User: One glutamate on a helix of this target seems to meet several binder residues at once, and I'd like to understand the site around it. The target is an acyl-CoA thioesterase from Halobacteriales, and the binder is a 63-residue minibinder.
Target sequence: MPEPFTHEIDVQFRDLDTRSHVNHVVYASYFEHAKERLYEEVLGVSLADSPTVVRSLNVEYRDSIPPDSTVTAELSPISVGKSSLTIDYELRVEGDVVATGQTVSVYLNEDGRPTAIPDDWRDALADYE
Starting binder sequence: SYYEAEYKYKLWRGDDGNYYAALGLKKDGKYRVRIFRVEFDYENNKANFYLLSSVAEYDSLFQ

Predicted structure:
Amino acid sequence: MPEPFTHEIDVQFRDLDTRSHVNHVVYASYFEHAKERLYEEVLGVSLADSPTVVRSLNVEYRDSIPPDSTVTAELSPISVGKSSLTIDYELRVEGDVVATGQTVSVYLNEDGRPTAIPDDWRDALADYE
Amino acid sequence: SYYEAEYKYKLWRGDDGNYYAALGLKKDGKYRVRIFRVEFDYENNKANFYLLSSVAEYDSLFQ
Repeated sequence: MPEPFTHEIDVQFRDLDTRSHVNHVVYASYFEHAKERLYEEVLGVSLADSPTVVRSLNVEYRDSIPPDSTVTAELSPISVGKSSLTIDYELRVEGDVVATGQTVSVYLNEDGRPTAIPDDWRDALADYE
Repeated sequence: SYYEAEYKYKLWRGDDGNYYAALGLKKDGKYRVRIFRVEFDYENNKANFYLLSSVAEYDSLFQ
């Protein structure tokens, strides 16, 4: 039975647009924030130095995110393909969904070309698949 | 949650009229910057980010 990975993000003043709501691009940054925590806590690697590159990212905007709130990111399911890692995201504020999204990342070899995701990554992510 | 990382972002409209975003991550002296073309789908309240480039100067891009 797959488990979700969750992380809480405190909205920062710098995240807000001139109307005091979180900028649309920042939603994508919150996905990256939560993904960084997944990489560290589950894979034991830094996202900044990882062998994956995000190929695409999509966001569905459901509601605005107000100042001084806490965003709960839920990463579920996490799908491990041959060379691709697909993560589905849900962002909530006080239990209400404010956005959903997905990232597709590709695992690269030293030449920068797609290669098979190693078994240790596959094993580490199995509980979340 | 004790381990700190810097997350930076920028959204802009290019001279071609397209939207672009940069997402930057810096941790422990290492950094990664990605530049995307962004397509907004107002009918469905969605945005799609397509990778264009993975190499850019971290500080100069966000200054």
Which glutamate is it, and what surrounds it?

Reply: It is the target's E36. In the starting design, the binder's Y7 lies against it and hydrogen-bonds to it, L25 touches it, and K27 forms a salt bridge with it and with the target's E40. Nearby, the binder's Y9 and L11 meet the target's V25. The binder's K30 and R32 reach the loop from L47 to S50, with K30 pairing with the target's D49. Binder strand 4 runs along a target strand, with N45, A47, F49 and L51 making backbone hydrogen bonds to Y61, V59, L57 and R55. The binder's F36 covers the target's V54. So the site mixes acidic helix residues with nonpolar patches and an open strand edge.

User: How firm is all this?

Reply: Structures and outcomes alike come from a structure prediction model; nobody has measured binding. Each design is compared with the working design, which changes only when a mutation is carried forward.

User: Start with the loop before strand 1. Would you rate A5P as positive, negative or null for affinity?

Reply: Null, most likely: predicted affinity is about the same, and the working design keeps A5. The alanine has no steady contact with the target, and neither does the proline. With nothing gained or lost at the interface, a flat result is unsurprising.

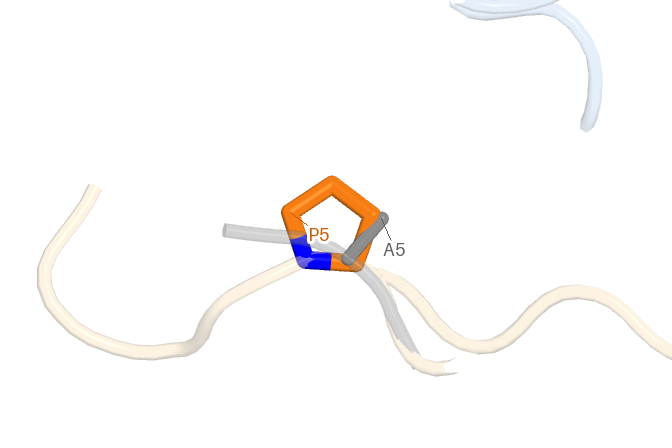
Close-up of A5P, with the old side chain in gray and the new one in orange; target residues would be blue, but none is close enough to be drawn. Only one of the repeated predictions is pictured each time, with dashes for its possible hydrogen bonds; the text counts only contacts that most of the models share.

User: Now two nonpolar residues, on strands 2 and 3. What's the binding verdict on L25A/F36H?

Reply: Unfavorable: much weaker predicted binding, so both mutations are dropped. L25 touches the target's E36, L47 and A48, while F36 covers V54. After the change, the model can't place either side chain with confidence. Alanine is smaller and histidine more polar, so lost nonpolar contact is a likely reason, but this design can't say which mutation does more harm.

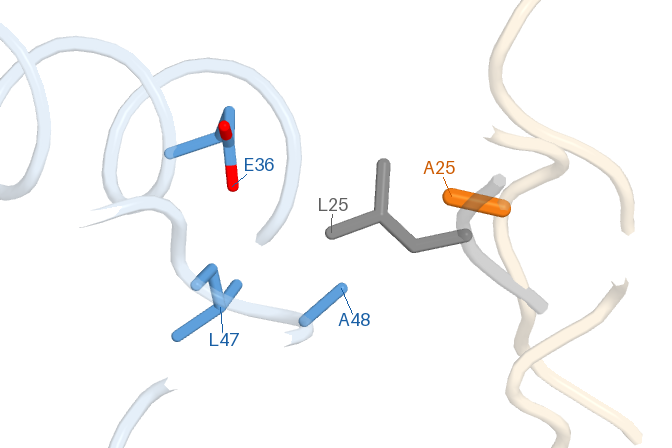
Close-up of L25A, with the target's E36, L47 and A48.

User: In terms of binding, is Y9S on strand 1 an improvement or a regression over the working design?

Reply: An improvement, by prediction, and S9 joins the working design. The tyrosine's side chain hydrogen-bonds to the backbone of the target's R14 and touches V25 and V26; the serine keeps only V25. Local contacts therefore don't explain the gain. Elsewhere, the binder's Y7 picks up the target's E32, and L23 picks up S29. Perhaps a smaller residue at position 9 lets its neighbors settle better.

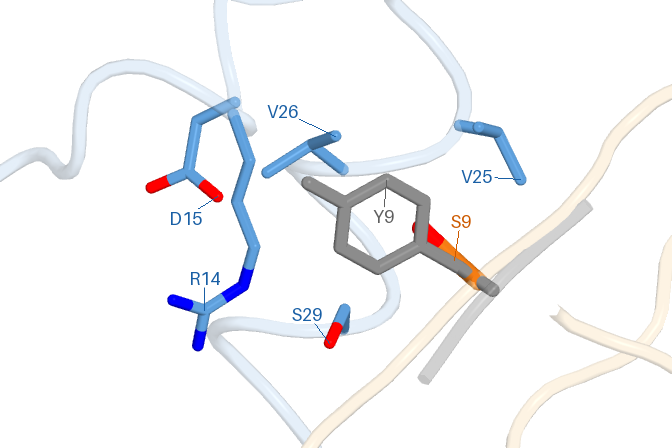
Close-up of Y9S, with the target's R14, D15, V25, V26 and S29.

User: In this new working design, R34 has a salt bridge with the target's E32. How do you rate L25K/R34K: positive, negative or null?

Reply: Negative, most likely: predicted affinity drops, and both mutations are left out. K25 gains a salt bridge with the target's E36 but gives up L47 and A48. K34 keeps the bridge to E32 and adds contact with V54. The binder's K27 also turns from E36 toward D49 and S46. An added charge at position 25 may not repay the lost nonpolar contact, though the two mutations aren't separated.

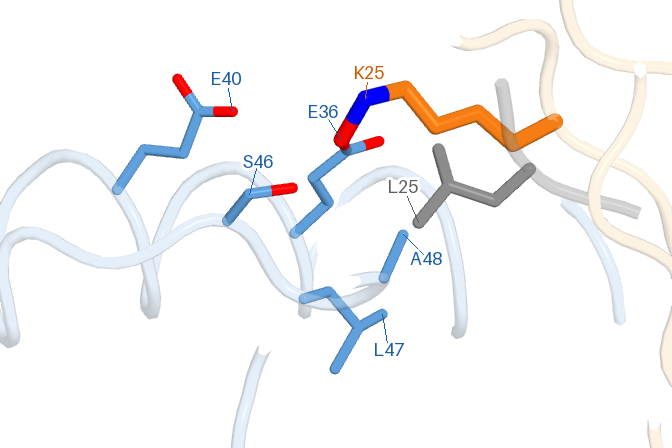
Close-up of L25K, with the target's E36, E40, S46, L47 and A48.

User: What's the binding verdict on reversing a charge on strand 3, with R32E?

Reply: Unfavorable: weaker predicted binding, so R32 stays. The arginine's side chain hydrogen-bonds to the backbone of the target's A48, S50 and T52, and it also rests on A48. The glutamate only brushes A48. Its negative charge probably suits this loop poorly, since the loop carries an acid of its own, D49.

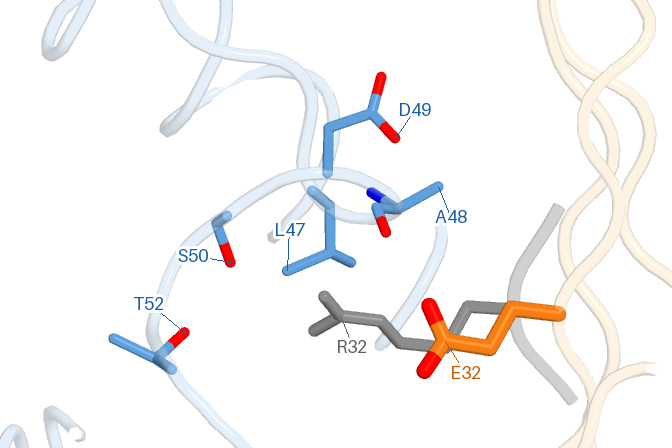
Close-up of R32E, with the target's L47, A48, D49, S50 and T52.

User: Is the F36N variant an improvement or a regression over the working design?

Reply: A regression, and a large one by prediction; F36 stays. The phenylalanine covers the target's V54, whereas the asparagine has no confidently predicted position. A small polar side chain likely can't replace an aromatic ring against valine. This mutation stands alone, so it shows that losing F36 is costly by itself. It leaves open how much L25A adds in the earlier pair.

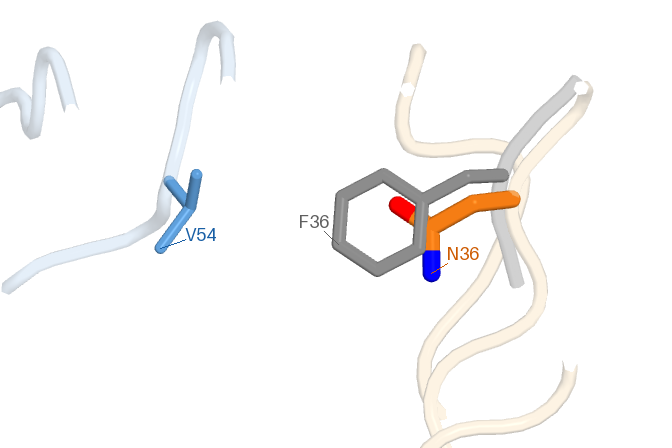
Close-up of F36N, with the target's V54.

User: Back to strand 1, with a large residue at position 9 and a trimmed one at 11. Would S9W/L11V be positive, negative or null for affinity?

Reply: Negative, most likely, with a large predicted loss, so S9 and L11 remain. W9 touches more of the target than serine does: D15, N23, V25 and V26. V11 still meets V25, as leucine does, but the binder's Y7 loses E32. Extra contact evidently doesn't guarantee a better design. The tryptophan's bulk may disturb its surroundings, but the pair doesn't isolate it.

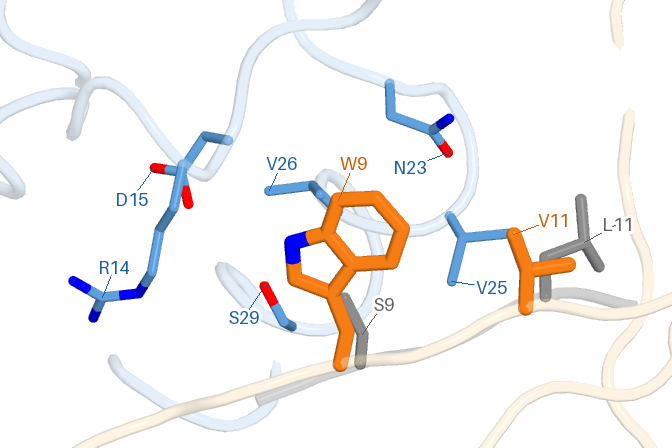
Close-up of S9W/L11V, with the target's R14, D15, N23, V25, V26 and S29.

User: What's the verdict on L11A/N45Q, which changes strands 1 and 4 together?

Reply: Unfavorable: weaker predicted binding, and neither mutation is kept. A11 still reaches the target's V25, and Q45 keeps both its backbone hydrogen bond to Y61 and its side-chain contact there. The visible loss is farther along strand 4, where L51 gives up its backbone bond and its contact with R55. Alanine offers less nonpolar surface than leucine, which may contribute, but the blame can't be divided.

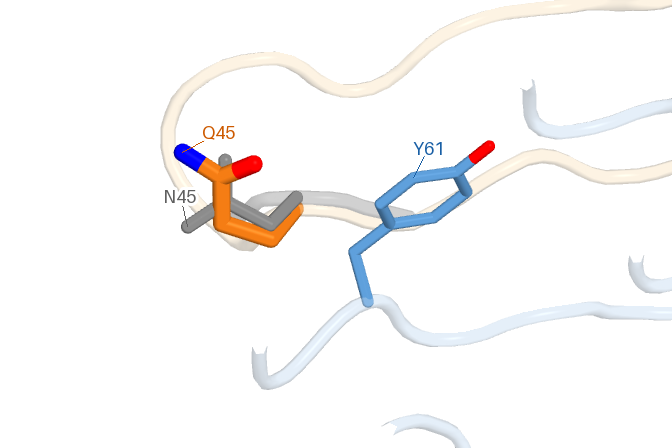
Close-up of N45Q, with the target's Y61.

User: Consider the residue beside E36, again paired with position 45. Is Y7T/N45V an improvement or a regression?

Reply: A regression, by prediction, so Y7 and N45 stay. Y7 touches the target's E32, H33 and E36 and hydrogen-bonds to E36; T7 touches only H33. V45 keeps the contacts N45 has with Y61. The binder's L25 and K27 also lose their contacts with E36. Threonine's lack of an aromatic ring is a plausible cause, though N45V changes at the same time.

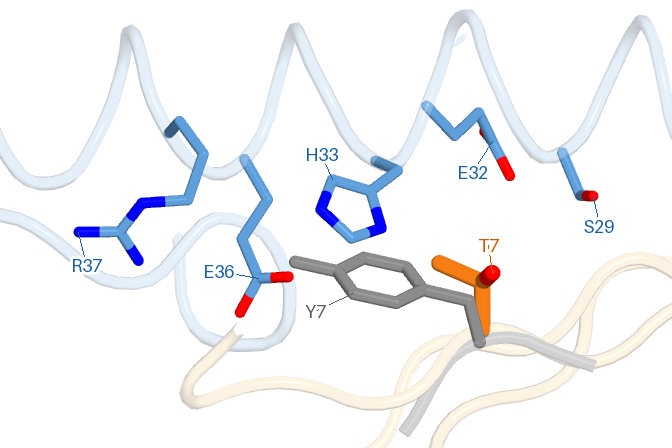
Close-up of Y7T, with the target's S29, E32, H33, E36 and R37.

User: And if the ring stays but the hydroxyl goes? Rate Y7F as positive, negative or null.

Reply: Positive, most likely: predicted affinity improves, and F7 enters the working design alongside S9. The phenylalanine still touches the target's E32, H33 and E36; only the hydrogen bond to E36 disappears. The ring seems to matter more here than the hydroxyl, which would also fit the poor showing of the design with threonine.

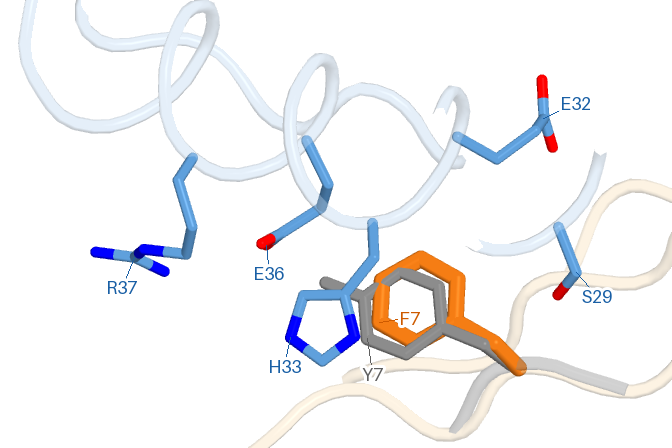
Close-up of Y7F, with the target's S29, E32, H33, E36 and R37.

User: In this working design, A5 does touch the target's E36. What's the binding verdict on A5L/K10R?

Reply: Unfavorable: much weaker predicted binding, so A5 and K10 are retained. L5 still touches E36, and R10 stays at the fringe of V25, just as K10 does. Around them, the binder's L25 loses E36 and K27 loses its salt bridge with that same glutamate. The larger leucine may crowd this area, but the contacts don't settle the cause, and the mutations come together.

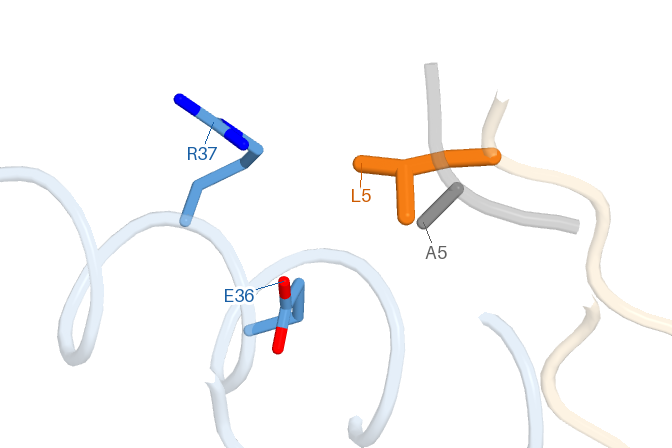
Close-up of A5L, with the target's E36 and R37.

User: Next, a charged residue on strand 3 and a nonpolar one on strand 4. Is R34H/L51F an improvement or a regression?

Reply: An improvement, by prediction, and both mutations are carried forward. R34 gives up its salt bridge with the target's E32; H34 instead touches V53 and V54, and its side chain hydrogen-bonds to the backbone of V54. F51 keeps L51's backbone bond and contact with R55 while adding V53 and V54. The binder's R32 takes over a salt bridge with E32. More aromatic surface against the valines may help, but the credit is shared.

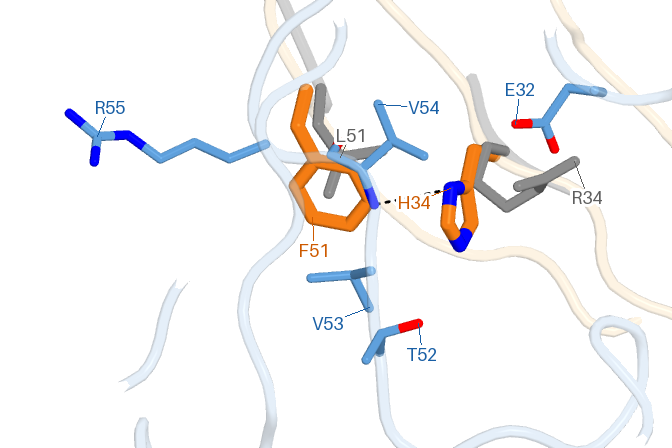
Close-up of R34H/L51F, with the target's E32, T52, V53, V54 and R55.

User: How would you rate K30R/H34N for affinity: positive, negative or null?

Reply: Null, most likely: predicted affinity barely moves, so K30 and H34 stay. R30 keeps the contact and salt bridge with the target's D49, as expected when one positive residue replaces another. N34 keeps V54 but loses V53 and the hydrogen bond. The binder's R32 swaps its bridge to E32 for hydrogen bonds to the backbone of A48 and S50. These shifts may offset one another.

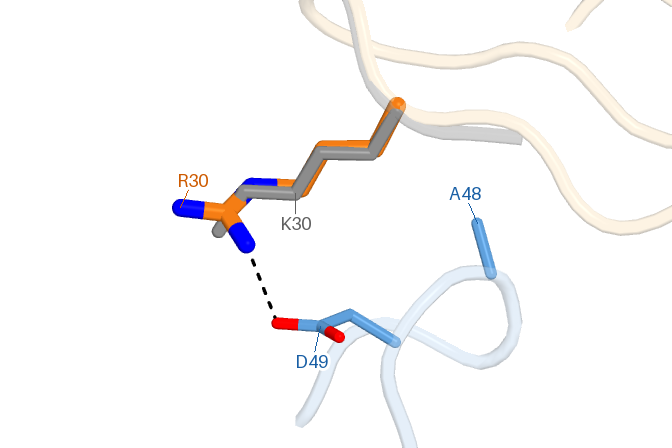
Close-up of K30R, with the target's A48 and D49.

User: What's the verdict on larger aromatics at two positions, L23Y/F51W?

Reply: Unfavorable: much weaker predicted binding, so L23 and F51 are kept. L23 rests on the target's A28 and S29. Y23 leaves both, touching E32 and L57 instead and hydrogen-bonding to E32. W51 keeps R55 and V54 but loses V53, and the binder's R32 loses its bridge to E32. The added size may fit poorly, but which position suffers more is unresolved.

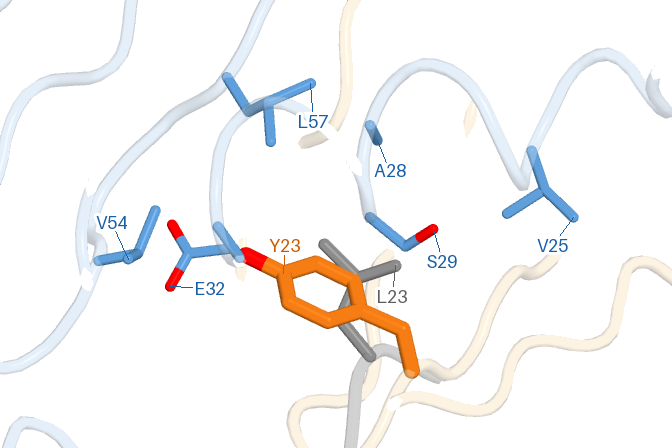
Close-up of L23Y, with the target's V25, A28, S29, E32, V54 and L57.

User: Is N44G/N45K, at the start of strand 4, an improvement or a regression over the working design?

Reply: Neither; it is predicted to perform on par, and both asparagines stay. Position 44 makes only marginal contact with the target before and after. K45 loses N45's side-chain contact with Y61 but keeps the backbone hydrogen bond. Since that bond doesn't depend on the side chain's identity, some tolerance here makes sense.

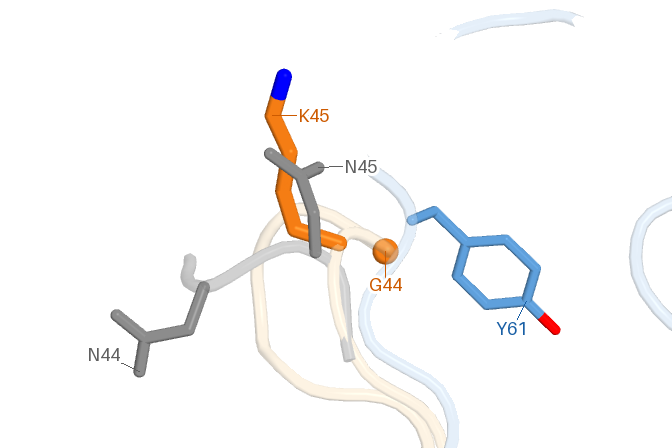
Close-up of N44G/N45K, with the target's Y61.

User: A5P again, now that position 5 touches the target. Positive, negative or null?

Reply: Null, most likely: predicted affinity is about the same, and A5 stays. Alanine and proline both touch the target's E36, so the swap changes little at the interface.

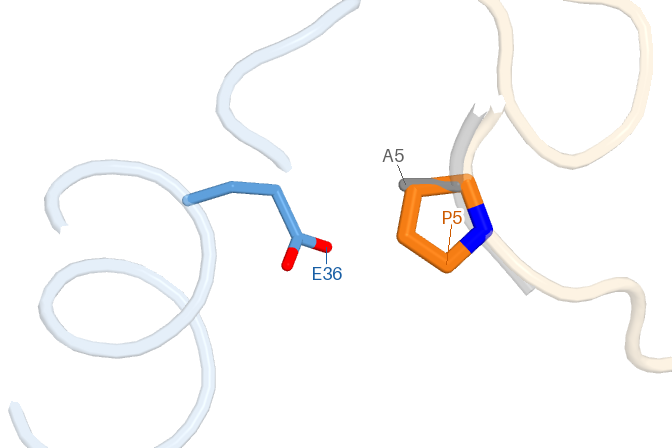
Close-up of A5P in the later working design, with the target's E36.

User: Where does that leave the design?

Reply: The best design carries Y7F/Y9S/R34H/L51F, and its predicted affinity is far better than the starting design's.
Final binder sequence: SYYEAEFKSKLWRGDDGNYYAALGLKKDGKYRVHIFRVEFDYENNKANFYFLSSVAEYDSLFQ

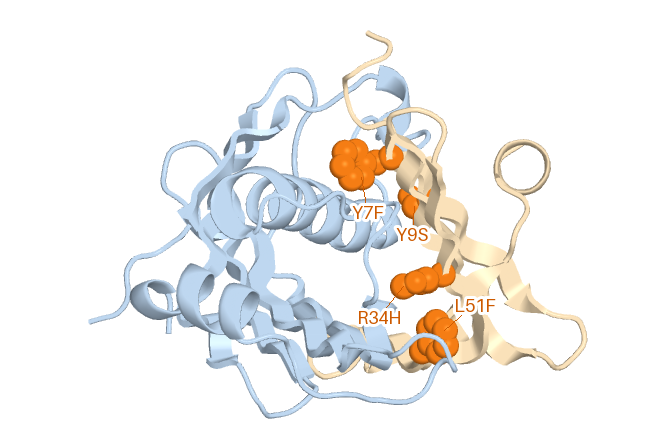
The whole final complex, with the target in pale blue, the binder in pale orange, and the side chains that differ from the start as orange spheres.

User: So what does this target want from a binder?

Reply: Along the helix, the predictions favor an aromatic ring at position 7, against the target's E32, H33 and E36, with no need for a hydroxyl. They favor a small residue at position 9; tryptophan there appears in a much weaker design. Leucine is the safer choice at 11, 23 and 25, although every replacement tried there comes with a second mutation.

Against the target's V54, F36 is the clearest requirement: asparagine alone costs a great deal. Phenylalanine at 51 and histidine at 34 look good together, but their separate shares are unknown, and asparagine at 34 holds level when paired with K30R.

Near the loop, the predictions favor positive charge at 30, facing D49, and at 32, where glutamate does harm. K27 faces E36 and E40, a sensible match of charges, but it is never mutated. On strand 4, backbone pairing with the target's strand recurs throughout, and position 45 seems to tolerate different side chains as long as that pairing holds.

What to avoid, then, is a polar replacement for F36, a negative charge at 32 and, more tentatively, bulk at 5, 9 or 23. Contact alone is a poor guide: Y9S touches less and is predicted to bind better.